# Variants of a minibinder against a bacterial DUF2726 domain-containing protein

Target sequence: MSEYDSENLMYALIKDLLKNEAFSKLDVISQQPLNSLICNFHKLSDEEAAYAKNPLTHIDFLIFSTIDKSPMLAIEVDGYAYHNDNIKQSQRDKLKDSVLEKYNIPLIRFSTTGSMEKEKLEKRLMELI

Starting minibinder, 83 residues: SKEAELLRLQKRAARPINAMRRRAATPEERQAVQRLIDFFYDGAAKAEVEQLLRDVHLEDPVMQRGLTQAGQTLIEIIELKAQ

Folding the sequences together gives this model.
Amino acid sequence: MSEYDSENLMYALIKDLLKNEAFSKLDVISQQPLNSLICNFHKLSDEEAAYAKNPLTHIDFLIFSTIDKSPMLAIEVDGYAYHNDNIKQSQRDKLKDSVLEKYNIPLIRFSTTGSMEKEKLEKRLMELI
Amino acid sequence: SKEAELLRLQKRAARPINAMRRRAATPEERQAVQRLIDFFYDGAAKAEVEQLLRDVHLEDPVMQRGLTQAGQTLIEIIELKAQ
């Protein structure tokens, strides 16, 4: 299964979940550039800032408020490449996590071998609204 | 300016790399795109990128076009930085 297939399944899952009236003011965008969420870089180390400014760096899915466009929850789906024990990619994922934390954007990660994704995501969203 | 041209080239290279990453299905494809990702984040010598383009031949023509486009743009970035 390609990363494209896994991302399409997750997108459909998110869109279905957001039909719930409790989430009526939320929407999702895929492949959100990380730098688009950062208004200034002074909180970041040099390494974090270089990573965040890189045009290749993105968030798989971002759930946001349609009222003020504020980010609510970042969603990452680990692909096959991540499971191949690439140390550099693992370090980059840690940088992404640290950047999101410094800007108070909650994060949930799913693996391709996971289950109960819809239930986990729904629970997390209920905690954040 | 040099900085603006570098950013433009970086965005141009990132597009085919992201498309390849999402499309890759075989180990060979995943390895090729990972090498491009590592070059893009960590930098590379021009010879390393040229060797990738000479040695790697992907069966999927969409993947192969992405590889060529990304690699050639990375070479442009390397050359601009050397000026």
């Amino acid at each position: 299964m390609s990363e494209y297939d896994s991302e399409n399944l997750m997108y459909a899952l998110i869109k279905d979940l957001l039909k719930n009236e409790a989430f009526s003011k939320l929407d999702v965008i895929s492949q959100q550039p990380l730098n688009s969420l950062i208004c200034n870089f002074h909180k970041l180390s040099d390494e974090e800032a270089a990573y965040a400014k890189n045009p290749l760096t993105h968030i798989d899915f971002l759930i946001f408020s349609t009222i003020d466009k504020s980010p609510m929850l970042a969603i990452e789906v680990d692909g096959y490449a991540y499971h191949n024990d690439n140390i550099k990619q693992s370090q980059r994922d840690k940088l992404k996590d640290s950047v999101l934390e410094k800007y108070n954007i909650p994060l949930i990660r799913f693996s391709t071998t996971g289950s109960m994704e819809k239930e986990k995501l729904e629970k997390r969203l209920m905690e954040l609204i | 300016s040099k900085e603006a041209e570098l950013l433009r080239l970086q965005k141009r290279a990132a597009r085919p790399i992201n498309a390849m990453r999402r499309r890759a299905a075989t180990p060979e494809e995943r390895q090729a795109v990972q090498r491009l990702i590592d070059f893009f984040y960590d930098g590379a010598a021009k010879a390393e990128v040229e060797q990738l383009l000479r040695d790697v031949h992907l069966e999927d023509p969409v993947m192969q076009r992405g590889l060529t486009q990304a690699g050639q743009t990375l070479i442009e970035i390397i050359e601009l930085k050397a000026q």

The site includes the target's acidic N-terminal stretch (Glu3, Asp5, Glu7), a loop running from Asn54 to His58, and the basic helical residues Lys88 and Arg92. The binder's first helix faces the acidic stretch, its second faces the basic residues, and both meet the loop at Pro55 and Leu56.

All structures and effects on binding are computed predictions, unconfirmed by experiment. Each mutant is made from the running best, initially the starting design, and is compared with it.

## 1. Threonine in place of Phe40, aspartate in place of Tyr41

The predicted effect is strongly negative. On the binder's second helix, Phe40 lies against target Asn54, Pro55 and Leu56, while Tyr41 contacts target Tyr51, Asn54, Leu56 and Arg92 and hydrogen-bonds to Thr57. The mutant cannot be placed reliably on the target, plausibly because small polar side chains cannot cover the surface that the rings do.

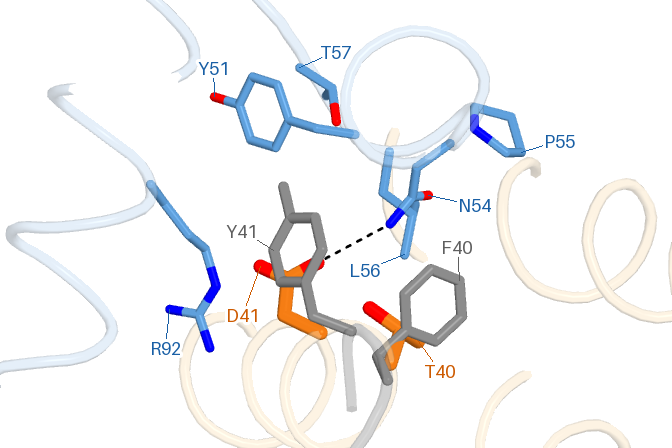
Positions 40 and 41, with the old phenylalanine and tyrosine in gray, the new threonine and aspartate in orange, and target residues including Leu56 and Thr57 in blue. These views use one predicted model apiece and draw its polar contacts as dashes; the text goes by what most predictions agree on, which may be fewer bonds.

## 2. Methionine in place of Phe40, threonine in place of Tyr41

This pair also has a strongly negative predicted effect, and its bound arrangement is uncertain. Methionine remains hydrophobic and threonine retains a hydroxyl, but threonine is probably too short to reproduce tyrosine's packing and its bond to target Thr57. The two contributions cannot be separated.

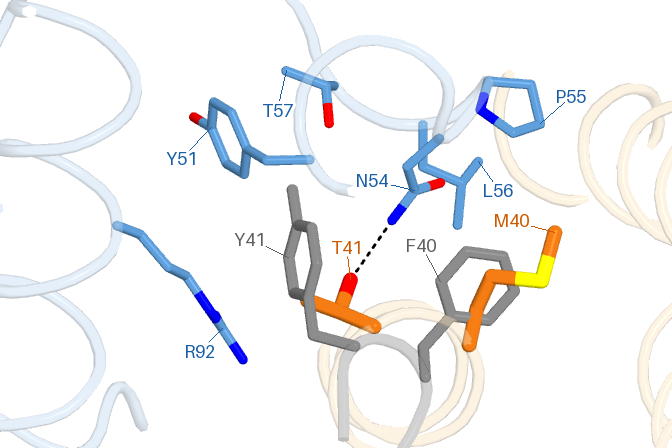
Methionine in place of Phe40 and threonine in place of Tyr41, with target Asn54, Leu56 and Thr57.

## 3. Glutamine in place of Asp38

The predicted effect is large and negative. Asp38, on the binder's second helix, forms a salt bridge with target Arg92, whereas glutamine only rests against target Lys88. Binder Asp42 also loses its bridge to Arg92, while binder Arg22 gains contact with target Gln31. Negative charge appears to matter opposite this basic patch.

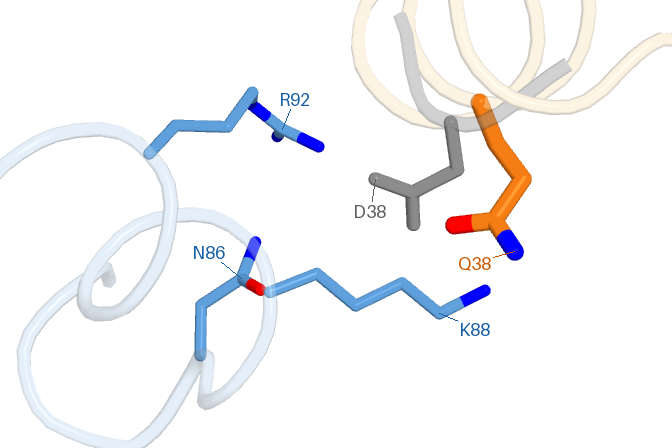
Glutamine in place of Asp38, with target Asn86, Lys88 and Arg92.

## 4. Arginine in place of Ala25

Here the predicted effect is positive, and the mutant becomes the running best. Ala25 sits in a binder loop and has no persistent contact with the target. Arginine reaches target Ser2 and forms a salt bridge with Asp5, suggesting that a long, positively charged side chain usefully extends the interface along the acidic stretch.

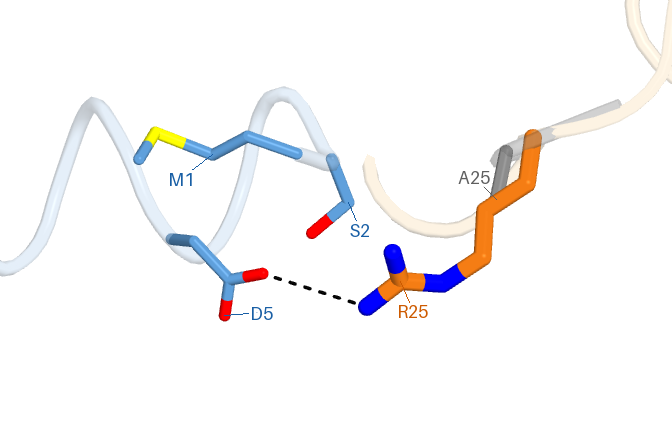
Arginine in place of Ala25, with target Met1, Ser2 and Asp5.

## 5. Glutamine in place of Arg30, tryptophan in place of Tyr41

Together these changes have a strongly negative predicted effect. In the running best, Arg30 on the second helix touches target Tyr80, and Tyr41 bonds to target Thr57. No dependable complex emerges for the mutant. Tryptophan is bulkier than tyrosine and lacks its hydroxyl, so it may fit poorly, although losing Arg30 could also contribute.

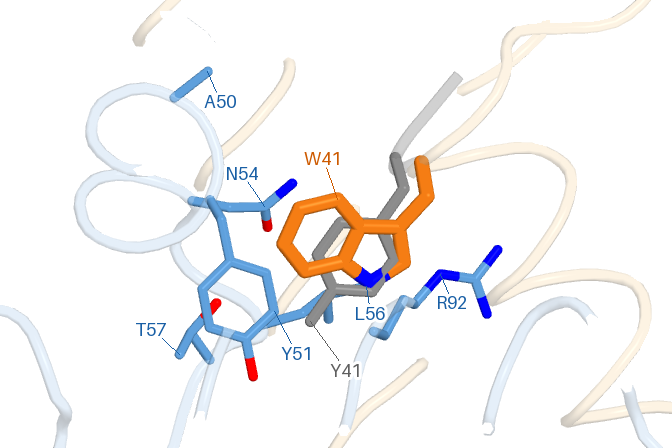
Tryptophan in place of Tyr41, with target Tyr51, Leu56, Thr57 and Arg92.

## 6. Lysine in place of Arg21

The predicted effect is essentially neutral, and the running best stands. In that design, Arg21 on the first helix lies against target Glu3 and forms a salt bridge with it. Lysine does both, so either positive side chain seems adequate.

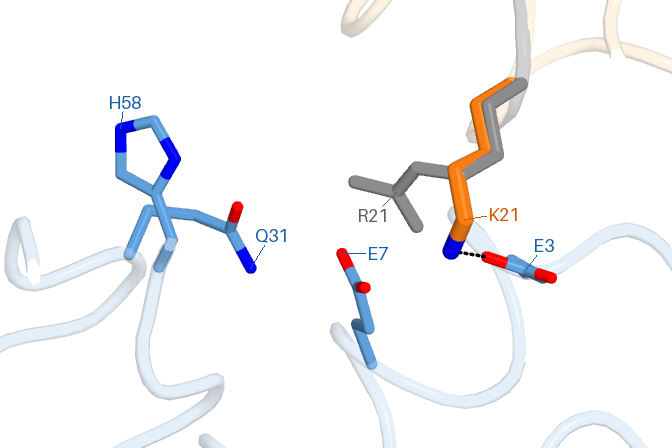
Lysine in place of Arg21, with target Glu3, Glu7, Gln31 and His58.

## 7. Asparagine in place of Arg22

A negative effect is predicted. Arg22, on the binder's first helix, contacts target Tyr4 and forms a salt bridge with Glu7, while its backbone hydrogen-bonds to the backbone of target Glu3 and Tyr4. Asparagine merely grazes Tyr4. The backbone bonds disappear too, which suggests that the arginine side chain helps hold the two chains together here.

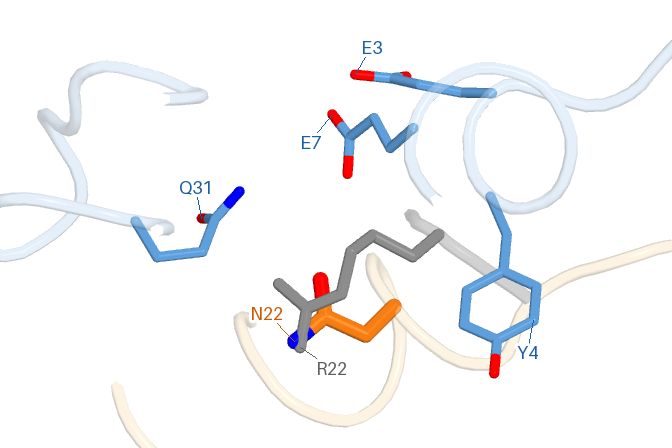
Asparagine in place of Arg22, with target Glu3, Tyr4 and Glu7.

## 8. Tryptophan in place of Ile17

This change is predicted to have a strongly negative effect. Both side chains contact target Leu56 from the binder's first helix, so the contacts do not explain the result. One possibility is that the large ring crowds a space suited to isoleucine.

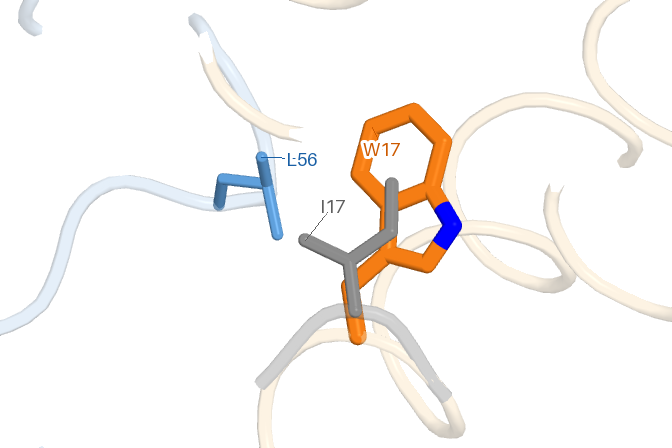
Tryptophan in place of Ile17, with target Leu56.

## 9. Arginine in place of Asn18, histidine in place of Phe40

The predicted effect is positive, and both changes join Arg25 in the running best. On the first helix, Asn18 only brushes the target loop, whereas arginine lies against target Leu56 and hydrogen-bonds to Gln31. At binder position 40, histidine gives up contact with target Pro55 but keeps Leu56 and forms a hydrogen bond to Asn54. Each new residue combines packing with a polar bond, and either or both could account for the gain.

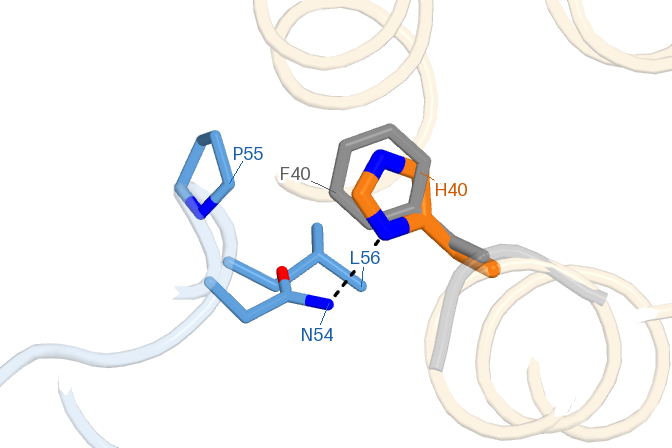
Histidine in place of Phe40, with target Asn54, Pro55 and Leu56.

## 10. Phenylalanine in place of Asp38, leucine in place of Tyr41

For this pair the predicted effect is strongly negative, and the binder's position on the target becomes uncertain. The changes remove the carboxylate that pairs with target Arg92 and the tyrosine that bonds to target Thr57. Purely hydrophobic side chains appear to be poor substitutes, consistent with the cost of changing Asp38 alone in mutant 3.

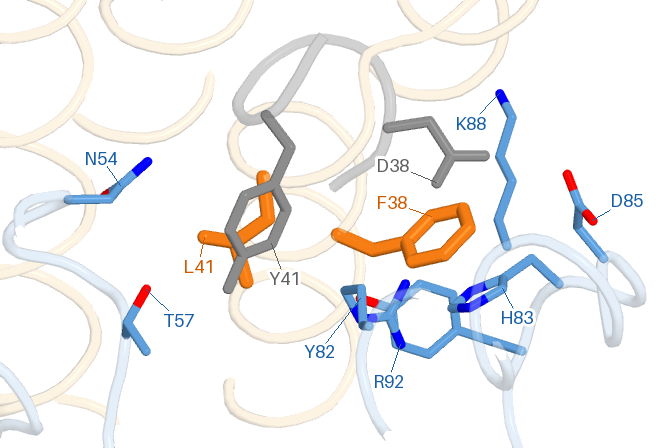
Phenylalanine in place of Asp38 and leucine in place of Tyr41, with target Thr57, Lys88 and Arg92.

## 11. Lysine in place of Tyr41, glutamate in place of Asp42

A large negative effect is predicted, with no reliable bound structure. Binder Asp42 forms salt bridges with target Lys88 and Arg92, and glutamate preserves its charge at greater length. Lysine removes the aromatic ring and may bring a positive charge close to Arg92. That makes it the likelier cause, though neither change is tested alone.

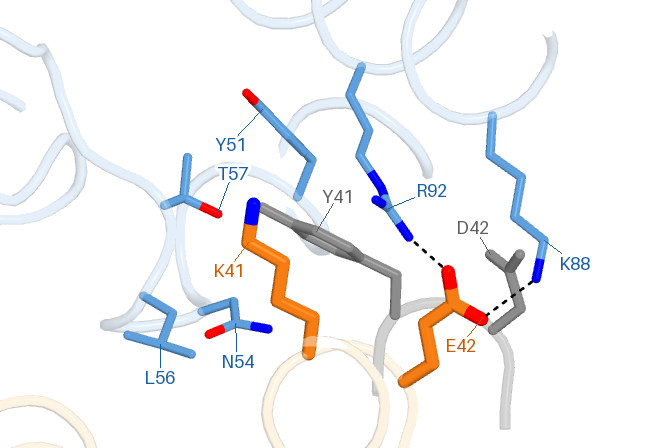
Lysine in place of Tyr41 and glutamate in place of Asp42, with target Tyr51, Lys88 and Arg92.

## 12. Asparagine in place of His40

The predicted effect is about neutral, so histidine stays. Asparagine preserves the hydrogen bond to target Asn54 and the contact with Leu56, while binder Asp38 loses its contact with target Lys88. A ring seems unnecessary at position 40 when a polar side chain makes the same interactions.

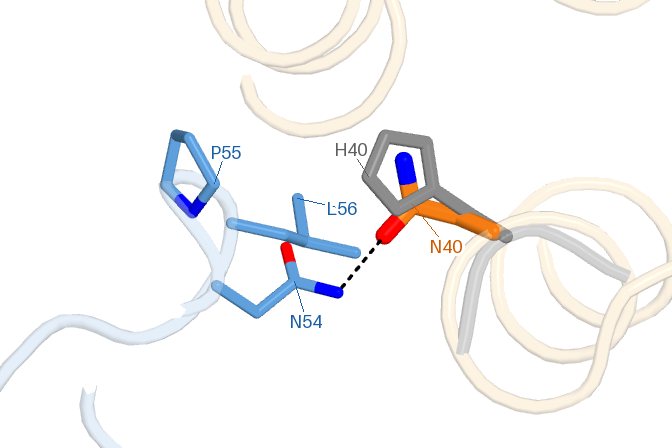
Asparagine in place of His40, with target Asn54, Pro55 and Leu56.

## 13. Lysine in place of Arg21, serine in place of Gln34

This combination has a positive predicted effect and becomes the running best. Lysine keeps the salt bridge to target Glu3 and also lies against that residue. On the second helix, Gln34 touches target Asn86 and hydrogen-bonds to Gln89, whereas the shorter serine bonds directly to Asn86. The neutral result for lysine in mutant 6 points toward serine as the source of the gain, but that comparison uses an earlier running best.

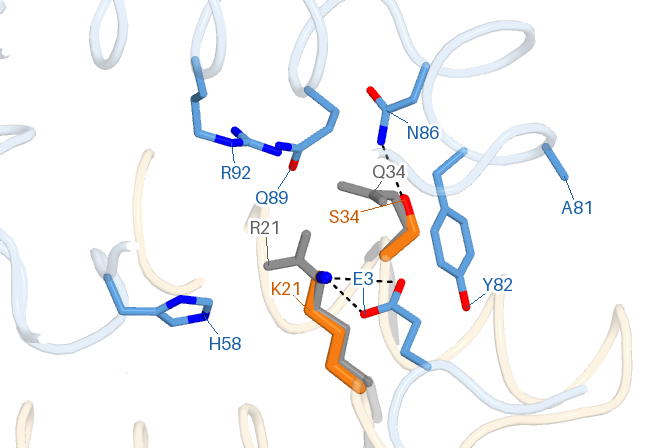
Lysine in place of Arg21 and serine in place of Gln34, with target Glu3, Asn86 and Gln89.

## 14. Valine in place of Lys11, methionine in place of Tyr41

The predicted effect is strongly negative. On the first helix, valine touches target Pro55 as lysine does, and Pro55 exchanges a contact with binder Gln10 for one with His40. Methionine retains tyrosine's packing partners but loses the hydrogen bond to target Thr57. That bond, or the rigid ring that presents it, may therefore be important, although a cost from valine cannot be excluded.

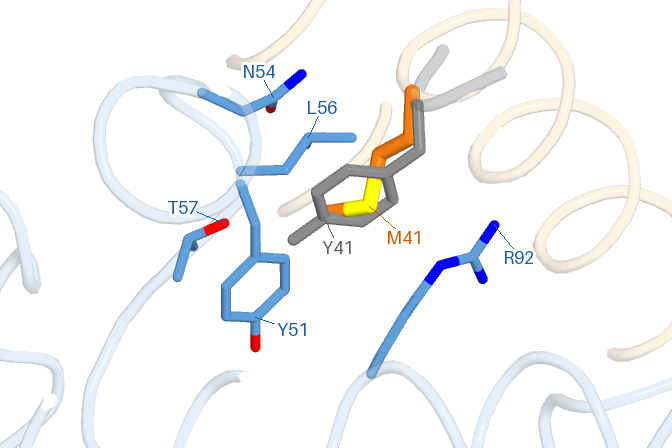
Methionine in place of Tyr41, with target Tyr51, Leu56, Thr57 and Arg92.

## 15. Threonine in place of Ala14, tyrosine in place of Asp42

These changes give a negative predicted effect. Threonine, like alanine, contacts target Pro55 and Leu56 from the first helix. Tyrosine trades aspartate's salt bridge with target Lys88 for packing against it and a hydrogen bond to Arg92. Elsewhere, binder Arg30 gains contact with target Tyr80, and target Pro55 again exchanges binder Gln10 for His40. Lost charge at position 42 or added bulk at position 14 could be responsible.

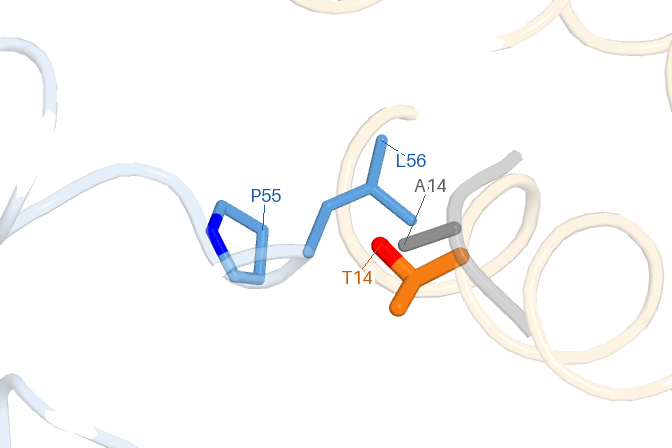
Threonine in place of Ala14, with target Pro55 and Leu56.

## 16. Lysine in place of Arg25

Little or no effect is predicted, and arginine is retained. Lysine still touches target Ser2 from the binder loop but lacks the salt bridge to Asp5. The benefit over alanine in mutant 4 may thus owe more to the Ser2 contact, or to general charge attraction, than to that particular bridge.

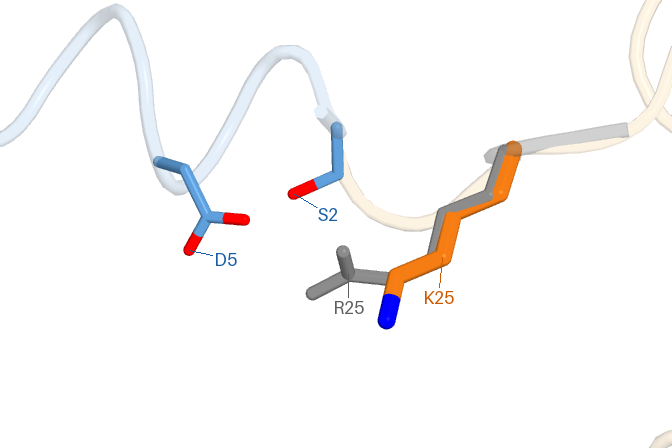
Lysine in place of Arg25, with target Ser2 and Asp5.

## The overall best design and what the target favors

Mutant 13 is the best design, and its predicted binding ranks far above that of the start. It carries arginine in place of Asn18 and of Ala25, lysine in place of Arg21, serine in place of Gln34 and histidine in place of Phe40. Its interface is modelled with confidence.

Final sequence: SKEAELLRLQKRAARPIRAMKRRARTPEERQAVSRLIDFHYDGAAKAEVEQLLRDVHLEDPVMQRGLTQAGQTLIEIIELKAQ

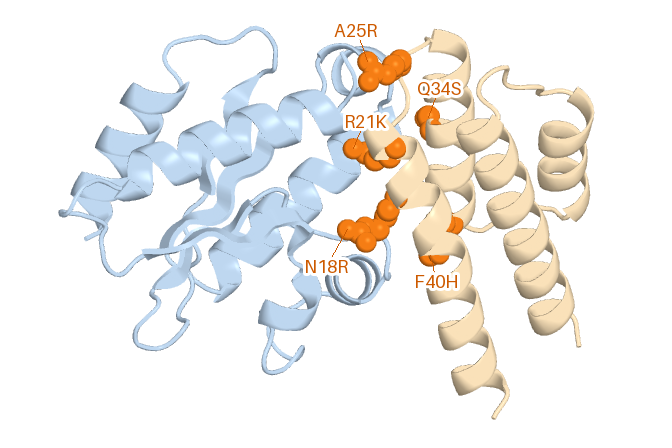
The final complex, with the target in pale blue, the binder in pale orange and the side chains that differ from the start as orange spheres.

Against the target's central loop, the predictions favor packing combined with hydrogen bonding: tyrosine at binder position 41, histidine or asparagine at 40, and arginine at 18, with isoleucine beside them at 17. The gain at positions 18 and 40 is seen only jointly. Every mutant lacking Tyr41 ranks far lower, although each also carries a second change.

On either side, the predictions favor complementary charge. The target's acidic N-terminal stretch suits arginine at binder position 22 and either arginine or lysine at 21 and 25. Target Lys88 and Arg92 suit aspartate at 38 and probably at 42, and nearby target Asn86 appears to suit serine at 34. The changes to avoid, on these predictions, are replacing Tyr41, neutralizing Asp38, putting a short neutral residue at 22, and placing a bulky ring at 17.